# Design review: a minibinder against a cyanobacterial anti-anti-sigma factor

## The starting design and how it sits

The target is an anti-anti-sigma regulatory factor from Cyanobacteriota, and the binder is a 65-residue miniprotein. Every structure and binding effect described here is computed, and none has been measured.

Target sequence: MGVNPCILADSQDTHRSREEICMNVVIQPQGNLDLKASAMLQQNIARLAWEKYNRWFIDLGEVTTVSHSGLIALITANQLAKKTGRRLSLCNLKGSVMYLLEITELDRLLDILSDDDEPMGVVDKIVF

Starting binder sequence: MTFTLYLKSEEQARRLARSLKKFFESEAEEGNEVSIEVYPEEGRYVLYIKINGEDYQFDIVIKPQ

A model of the two together, with the target as the first chain:
């Protein structure tokens, strides 16, 4: 396979752009998605729309509860990713969060990775 | 802010609208004010959510394939 669009071009300069066109970013809230954490999530997601990352992950491994604002922030992030041509996935969900998404049927609208999946490629991380 | 969610059947749309209504009617964190109103319309459910003075609107649109 000659061309890998997810690798920075300065490693091997064949038919790929010198710019990295497939980069991954992981956003990890460090606690429950209360009002403040939800606002920070929205701010970080809005900033990503102006960055080169094509693959967005929200790592919910430190999140046990999702506030009203938290659910809005997750839906908003998904809608912005779709609107801007990016792919957003949620990962490391605790059972309480997964249950909330299941009973609201949002699990059909949000891409939720299994526990065995991990972000691949160049991974930058935003923790808050 | 308004965002649109597409669902394939009326049953799914109704369940989503009811479940979101129940969730947003649950007790808010201390110091926060949350309200929701749900309106069935032709081919959709419109949800108006207010959190601490900020307005959000969900359009849950039924789009059979």
């Amino acid at each position: 396979m000659g061309v890998n669009p997810c690798i920075l071009a300065d490693s091997q300069d064949t038919h790929r752009s010198r710019e990295e066109i497939c980069m991954n970013v992981v956003i990890q809230p460090q606690g429950n998605l209360d009002l403040k954490a939800s606002a920070m999530l929205q701010q970080n997601i809005a900033r990503l729309a102006w960055e080169k990352y094509n693959r967005w992950f929200i790592d919910l491994g430190e999140v046990t509860t999702v506030s009203h604002s938290g659910l809005i922030a997750l839906i908003t992030a998904n809608q912005l990713a779709k609107k801007t041509g990016r792919r957003l996935s949620l990962c490391n969900l605790k059972g309480s969060v997964m249950y909330l998404l299941e009973i609201t049927e949002l699990d059909r609208l949000l891409d939720i990775l299994s526990d065995d999946d991990e972000p691949m490629g160049v991974v930058d991380k935003i923790v808050f | 802010m308004t965002f649109t969610l597409y669902l394939k059947s009326e049953e799914q749309a109704r369940r989503l609208a009811r479940s979101l209504k129940k969730f947003f009617e649950s007790e808010a964190e201390e110091g926060n004010e949350v309200s929701i109103e749900v309106y069935p319309e032709e081919g959709r459910y419109v949800l108006y959510i207010k959190i601490n003075g900020e307005d959000y609107q969900f359009d849950i649109v039924i789009k059979p394939q």

The binder sets a helix and a four-stranded sheet against a largely helical surface. From its helix, Phe23 and Phe24 cover target His68 and Leu71, with Phe23 also reaching Leu100 and Phe24 reaching Ile72. Binder Ser19 and Leu20 lie against target Thr104, and binder Arg15 forms a salt bridge with target Glu105.

From the sheet, Phe3, Tyr56 and Phe58 cover the target's Ile72, Ile75 and Gln79 between them, while Leu5 meets target Leu109. Binder Val34 and Ile51 flank target His68, which takes hydrogen bonds from Ser26 and the Phe23 backbone.

Each step makes one or more swaps in the binder and is compared with the baseline, the best design up to that point.

## The helix and loop around target His68

Step 1 is Phe24Gln/Glu27Gln/Val34Glu, and with it the binder is predicted to bind far worse. Phe24 spans target His68, Leu71 and Ile72, whereas glutamine keeps only His68. Glu34 gives up valine's contact with that histidine, Gln27 settles against target Ser67, and the binder's backbone hydrogen bonds to His68 disappear. Lost hydrophobic cover is a likely cause, though the swaps cannot be separated.

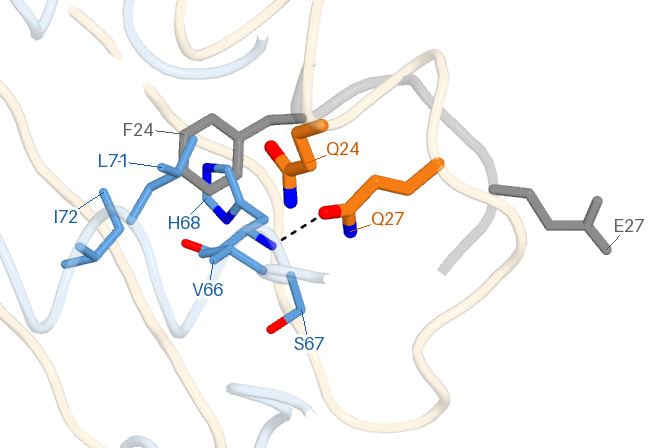
Phe24Gln and Glu27Gln near target Ser67, His68, Leu71 and Ile72, with old side chains in gray, new ones in orange and target residues in blue. The close-ups each come from a single predicted structure, whose polar contacts are dashed; the text counts only contacts that most of the models share.

Step 2, Ser19Leu/Glu27Ser/Asn32Phe, leaves predicted affinity greatly diminished. No reliable bound arrangement emerges, so only the old contacts offer clues. Ser19 sits against target Thr104 and hydrogen-bonds to the backbone of Ile103, and leucine may be too bulky there. Binder Glu27 and Asn32 only graze the target, but their swaps could also contribute.

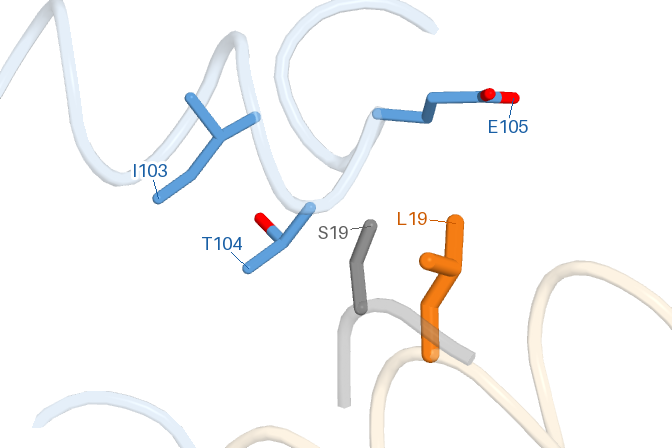
Ser19Leu beside target Ile103, Thr104 and Glu105.

In step 3, Phe23Met presumably makes a far inferior binder in the model, and its placement on the target becomes uncertain. Methionine is hydrophobic too, so greasiness alone seems insufficient. The space among target His68, Leu71 and Leu100 probably suits a flat, rigid ring better than a flexible chain.

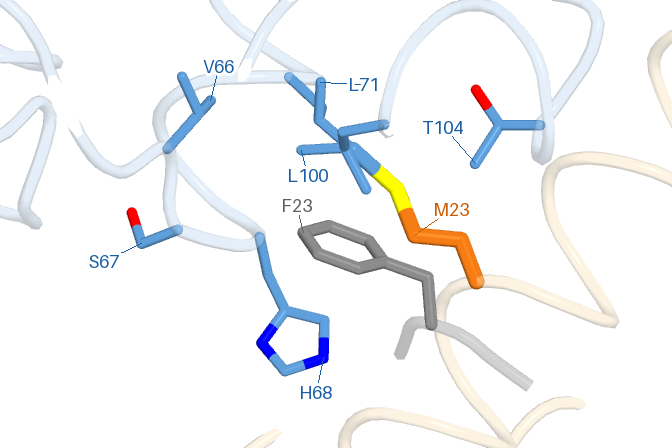
Phe23Met among target His68, Leu71, Leu100 and Thr104.

## The first strand and the loop after the helix

Step 4 gives the Met1Asp/Glu27Asp variant, computed to be much weaker than the baseline. Asp1 loses methionine's faint touch on target Thr76, and Asp27 brushes target His68 as glutamate does. The larger changes lie elsewhere: binder Ser26 stops hydrogen-bonding to His68, and Phe3 leaves target Ile75. These marginal positions may influence how the binder seats.

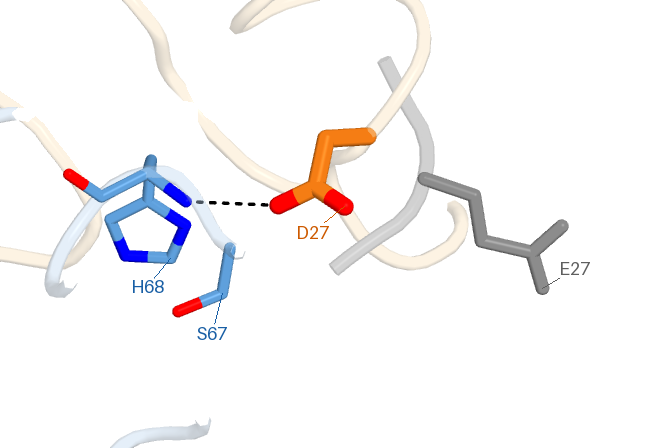
Glu27Asp near target Ser67 and His68.

For step 5, Phe3His/Glu29Thr/Asn32Tyr, the predicted outlook is strongly negative. The model cannot place this variant with confidence. In the baseline, Phe3 lies on target Ile75 and Gln79, and Glu29 on target Asp34 and Ser67. A more polar ring at position 3 might cover isoleucine less well, but either loop swap could be responsible.

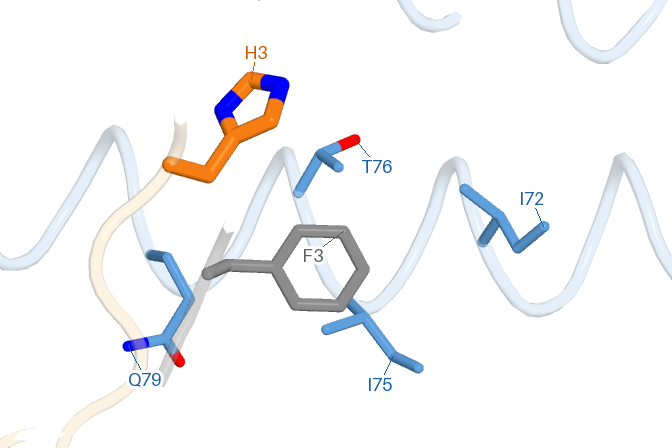
Phe3His beside target Ile72, Ile75, Thr76 and Gln79.

Step 6 tests Asn32Leu alone, which would seem to leave predicted affinity far lower. Asparagine only skims target Leu35, and a leucine might look like a natural partner for it, yet no dependable complex forms. The old contact does not explain this; the binder loop may need a polar residue here.

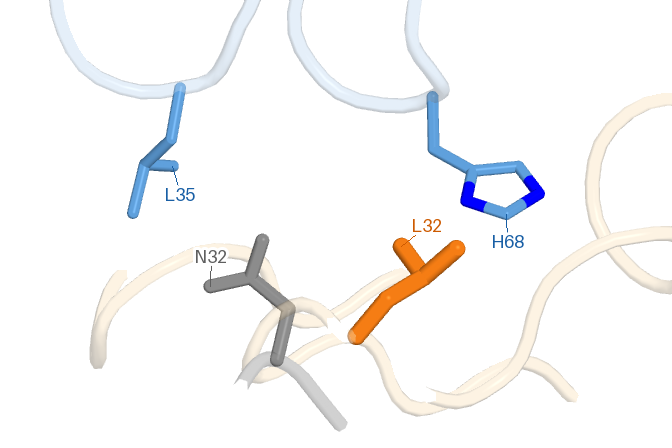
Asn32Leu near target Leu35 and His68, with the variant laid onto the earlier design's pose.

With Val34His in step 7, the binder is expected to bind much worse. Valine rests against target His68, while the new histidine finds no lasting contact. Binder Glu27 now hydrogen-bonds to His68, but the backbone bonds from Phe23 and Ser26 are lost, and Phe24 slips off target Leu71. A compact nonpolar residue seems to help seat this region.

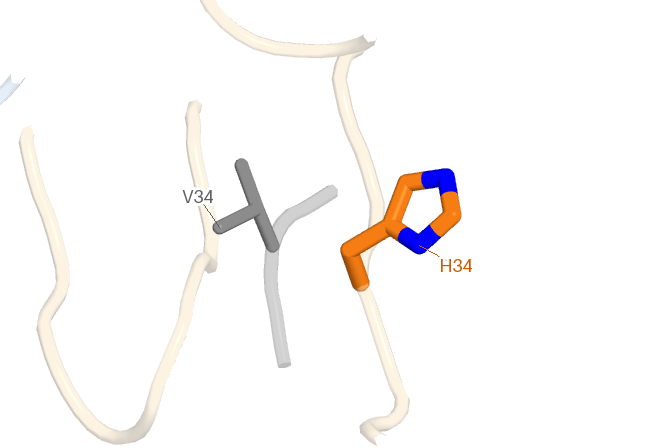
Val34His, with the old binder laid onto the new pose and no target residue near enough to draw.

## The helix face and the flanking loops

Step 8, Ser19Asp/Phe23Tyr, sharply reduces modelled affinity and yields no trustworthy pose. Aspartate brings a negative charge to where serine meets the backbone of target Ile103. Tyrosine adds a hydroxyl to the ring that lies against target Leu71 and Leu100. Either could be costly to bury.

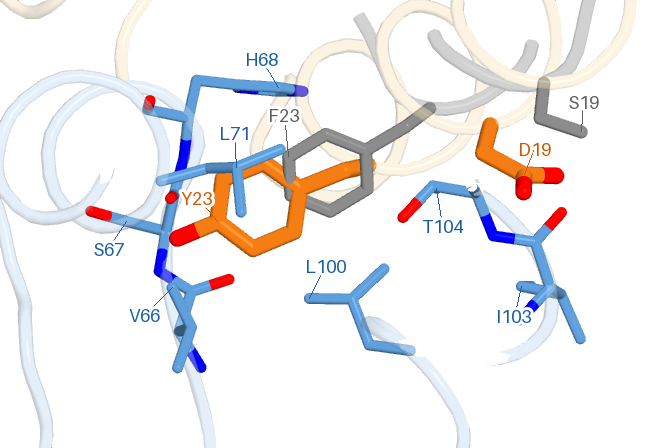
Phe23Tyr and Ser19Asp near target His68, Leu71, Leu100, Ile103 and Thr104, with the variant laid onto the earlier design's pose.

Asn32Gln, in step 9, makes the binder plainly inferior in the prediction. The longer amide trades a glancing contact with target Leu35 for an equally faint one with His68. Meanwhile, binder Val34 and the Ser26 backbone disengage from His68, and Glu29 leaves target Asp34. The extra reach apparently unsettles the loop without anchoring it.

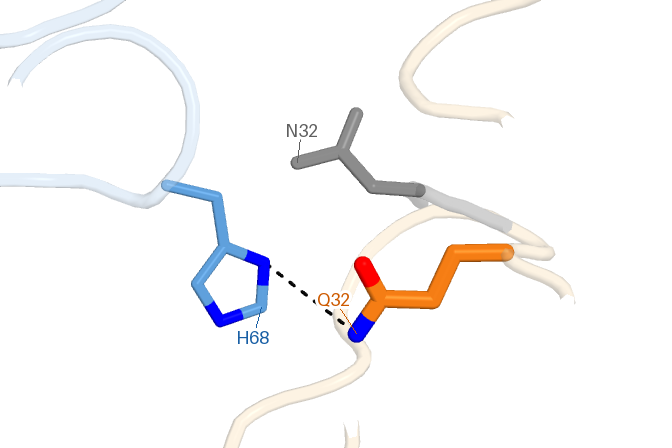
Asn32Gln near target His68, with the old binder laid onto the new pose.

The Phe23Trp/Asn32Asp variant of step 10 is predicted to be by far the weaker binder, with no convincing placement. Tryptophan may overfill the space that phenylalanine occupies between target His68, Leu71 and Leu100. Aspartate also adds a charge near target Leu35, so the ring cannot take all the blame.

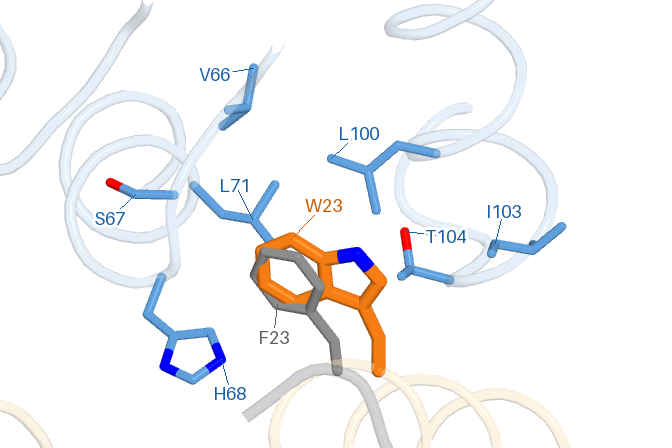
Phe23Trp among target His68, Leu71, Leu100, Ile103 and Thr104.

Step 11 is Asn52Phe, and its computed outlook is heavily negative. Asparagine scarcely reaches target Leu35, whereas the new ring lies on His68. The binder appears to shift: Phe3 moves from target Ile75 to Leu80, and hydrogen bonds from Ser19 to target Ile103 and from Phe23 to His68 break. The added contact seems to cost more than it returns.

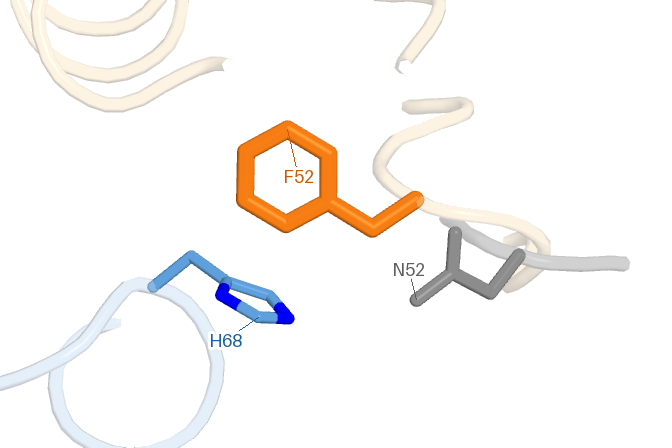
Asn52Phe beside target His68, with the old binder laid onto the new pose.

## The rim of the interface

Step 12, Ser19Ala/Glu25Ser, appears to raise predicted affinity. Alanine stays against target Thr104 while giving up serine's hydrogen bond to the Ile103 backbone, so that bond is dispensable in this variant. Position 25 has no persistent target contact before or after. Alanine's small size and preference for helices may help, but neither swap is tested alone. Both enter the baseline.

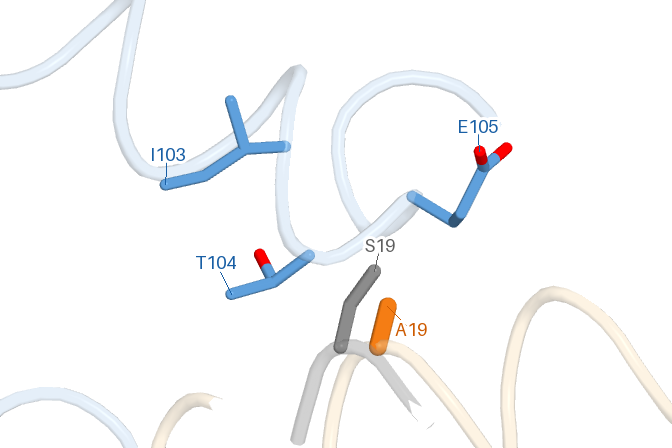
Ser19Ala beside target Ile103, Thr104 and Glu105.

With Thr4Asp in step 13, the binder is modelled as binding far worse than this new baseline. Either residue hydrogen-bonds to target Gln79 through its backbone. Binder Val34 loses target His68, while other contacts appear, including Leu5 on Gln79 and an Asn32 hydrogen bond to His68. The contacts do not account for so large a drop.

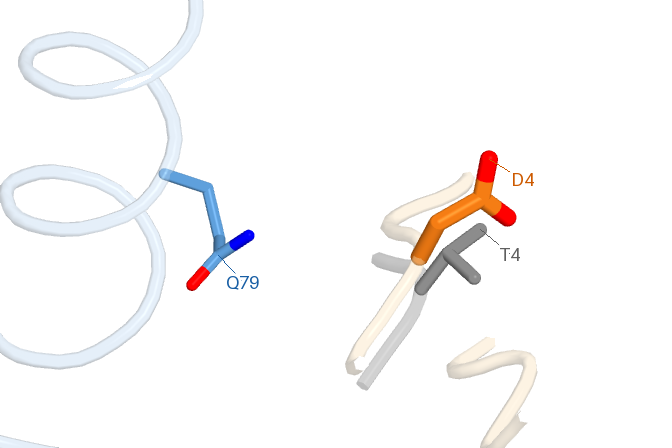
Thr4Asp beside target Gln79.

Step 14, Asn32Glu, improves predicted affinity. Where asparagine only grazes target Leu35, glutamate hydrogen-bonds to the side chain and backbone of target Ser69. Binder Leu5, Arg15 and Ile49 also gain packing against target Gln79, Glu105 and Ile72, respectively. Glutamine has similar length but fares worse on the starting design, which suggests that the charged carboxylate matters as well as the reach. Glu32 joins the baseline.

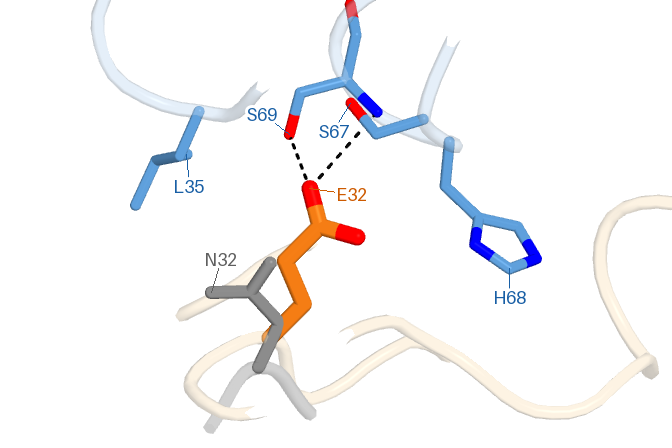
Asn32Glu near target Leu35, Ser67, His68 and Ser69.

## The hydrophobic face and its edges

In step 15, Leu16Ala/Ala19Val/Phe24Lys is expected to make a far inferior binder, and the model finds no secure pose. Alanine shortens a side chain that meets target Glu105 and Leu109, and valine adds branching beside target Thr104. Lysine puts a charge where Phe24 covers target Leu71 and Ile72. Each is a plausible liability.

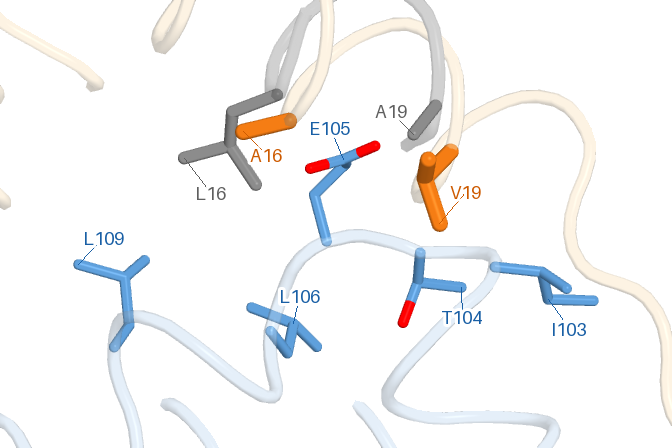
Ala19Val and Leu16Ala near target Thr104, Glu105, Leu106 and Leu109, with the variant laid onto the earlier design's pose.

Step 16, Phe3Asn/Phe24Tyr/Glu32Asp, probably gives a much weaker binder in the model, again without a reliable placement. Asparagine removes the ring now lying on target Thr76 and Gln79, and tyrosine brings a hydroxyl toward target Leu71 and Ile72. Aspartate keeps the charge at position 32 but may fall short of target Ser69. Their separate effects are unknown.

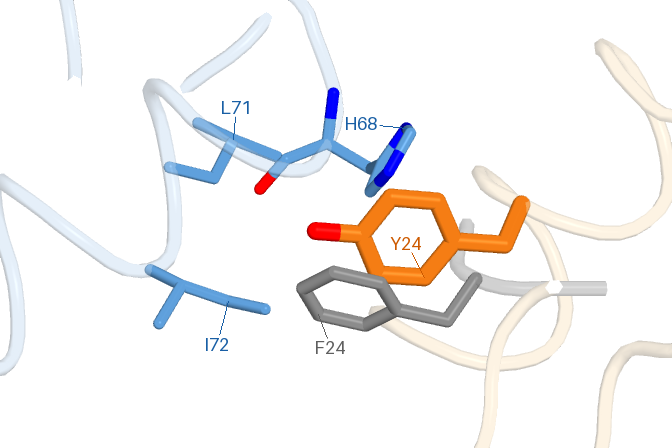
Phe24Tyr against target His68, Leu71 and Ile72.

For Phe58Leu in step 17, the predicted outlook is roughly neutral. Phenylalanine covers target Ile72 and Ile75, while leucine only just reaches Ile75. Binder Phe3 picks up Ile75 and Met1 settles on target Thr76, which may compensate. The baseline keeps Phe58.

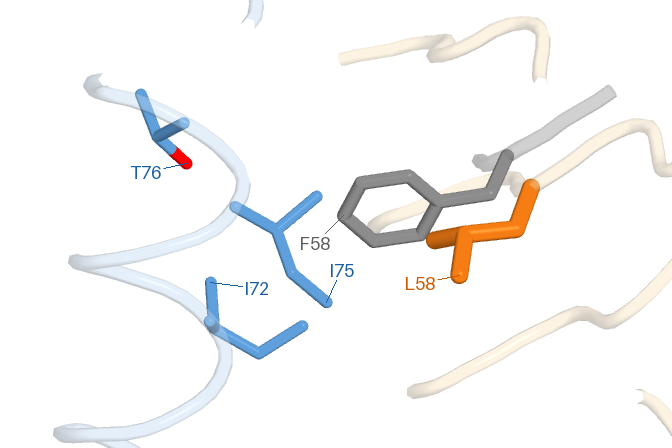
Phe58Leu beside target Ile72, Ile75 and Thr76.

Step 18, Thr4Asp/Glu29Ala/Arg44Lys, would seem to leave computed affinity higher. Asp4 keeps the backbone hydrogen bond to target Gln79, and position 44 stays out of steady contact. Ala29 gives up glutamate's packing on target Ser67 and just brushes His68. Removing a negative charge near binder Glu32 and target Asp34 could ease repulsion, but no swap can be credited alone. Thr4Asp fares badly by itself in step 13, so its effect may depend on context, or its companions may outweigh it. All three are kept.

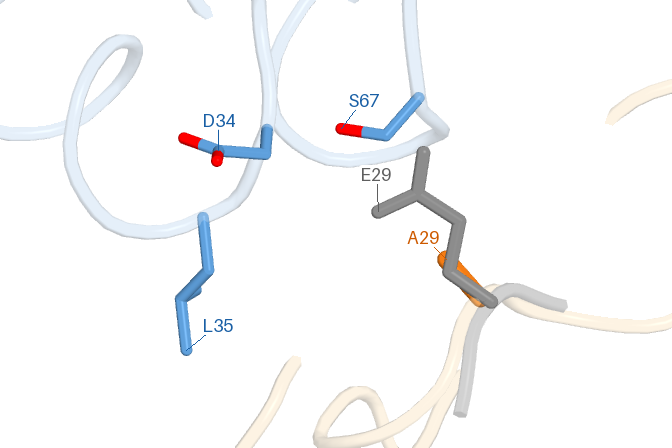
Glu29Ala near target Asp34, Leu35 and Ser67.

## The complex as a whole

The best design is the one from step 18, carrying Thr4Asp/Ser19Ala/Glu25Ser/Glu29Ala/Asn32Glu/Arg44Lys. It is predicted to bind far better than the start, with a confidently modelled interface.

Final binder sequence: MTFDLYLKSEEQARRLARALKKFFSSEAAEGEEVSIEVYPEEGKYVLYIKINGEDYQFDIVIKPQ

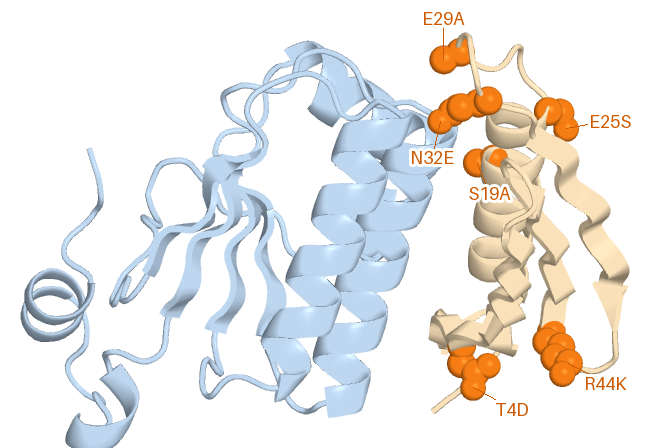
The whole final complex, with the target in pale blue, the binder in pale orange and side chains that differ from the start as orange spheres.

## What the target wants from a binder

The predictions favor hydrophobic cover over target Leu71, Ile72 and Leu100, centered on phenylalanines at binder positions 23 and 24. Methionine at 23 is strongly disfavored, and every other replacement of either ring accompanies a large predicted loss, though always alongside other swaps. Phe3 is worth keeping on similarly mixed evidence, while position 58 tolerates leucine. Binder Leu5, Leu16 and Leu20 extend the cover toward target Leu106 and Leu109.

Around target His68, the predictions favor compact Val34 and intact hydrogen bonds from Ser26 and the Phe23 backbone. Histidine at binder position 34 and phenylalanine at 52 are best avoided, since both seem to disturb this seating.

At the rim, the favored residue at binder position 32 is glutamate, which in the final model hydrogen-bonds to target Ser67 and Ser69 and rests on Leu35. Leucine and glutamine are disfavored there. Position 19 appears to suit a small residue against target Thor104's methyl-bearing side chain, and Arg15 retains its salt bridge with target Glu105 despite the like charge of nearby target Arg108. Overall, the predictions favor a conserved aromatic center and a well-placed polar edge, without added bulk that shifts the binder.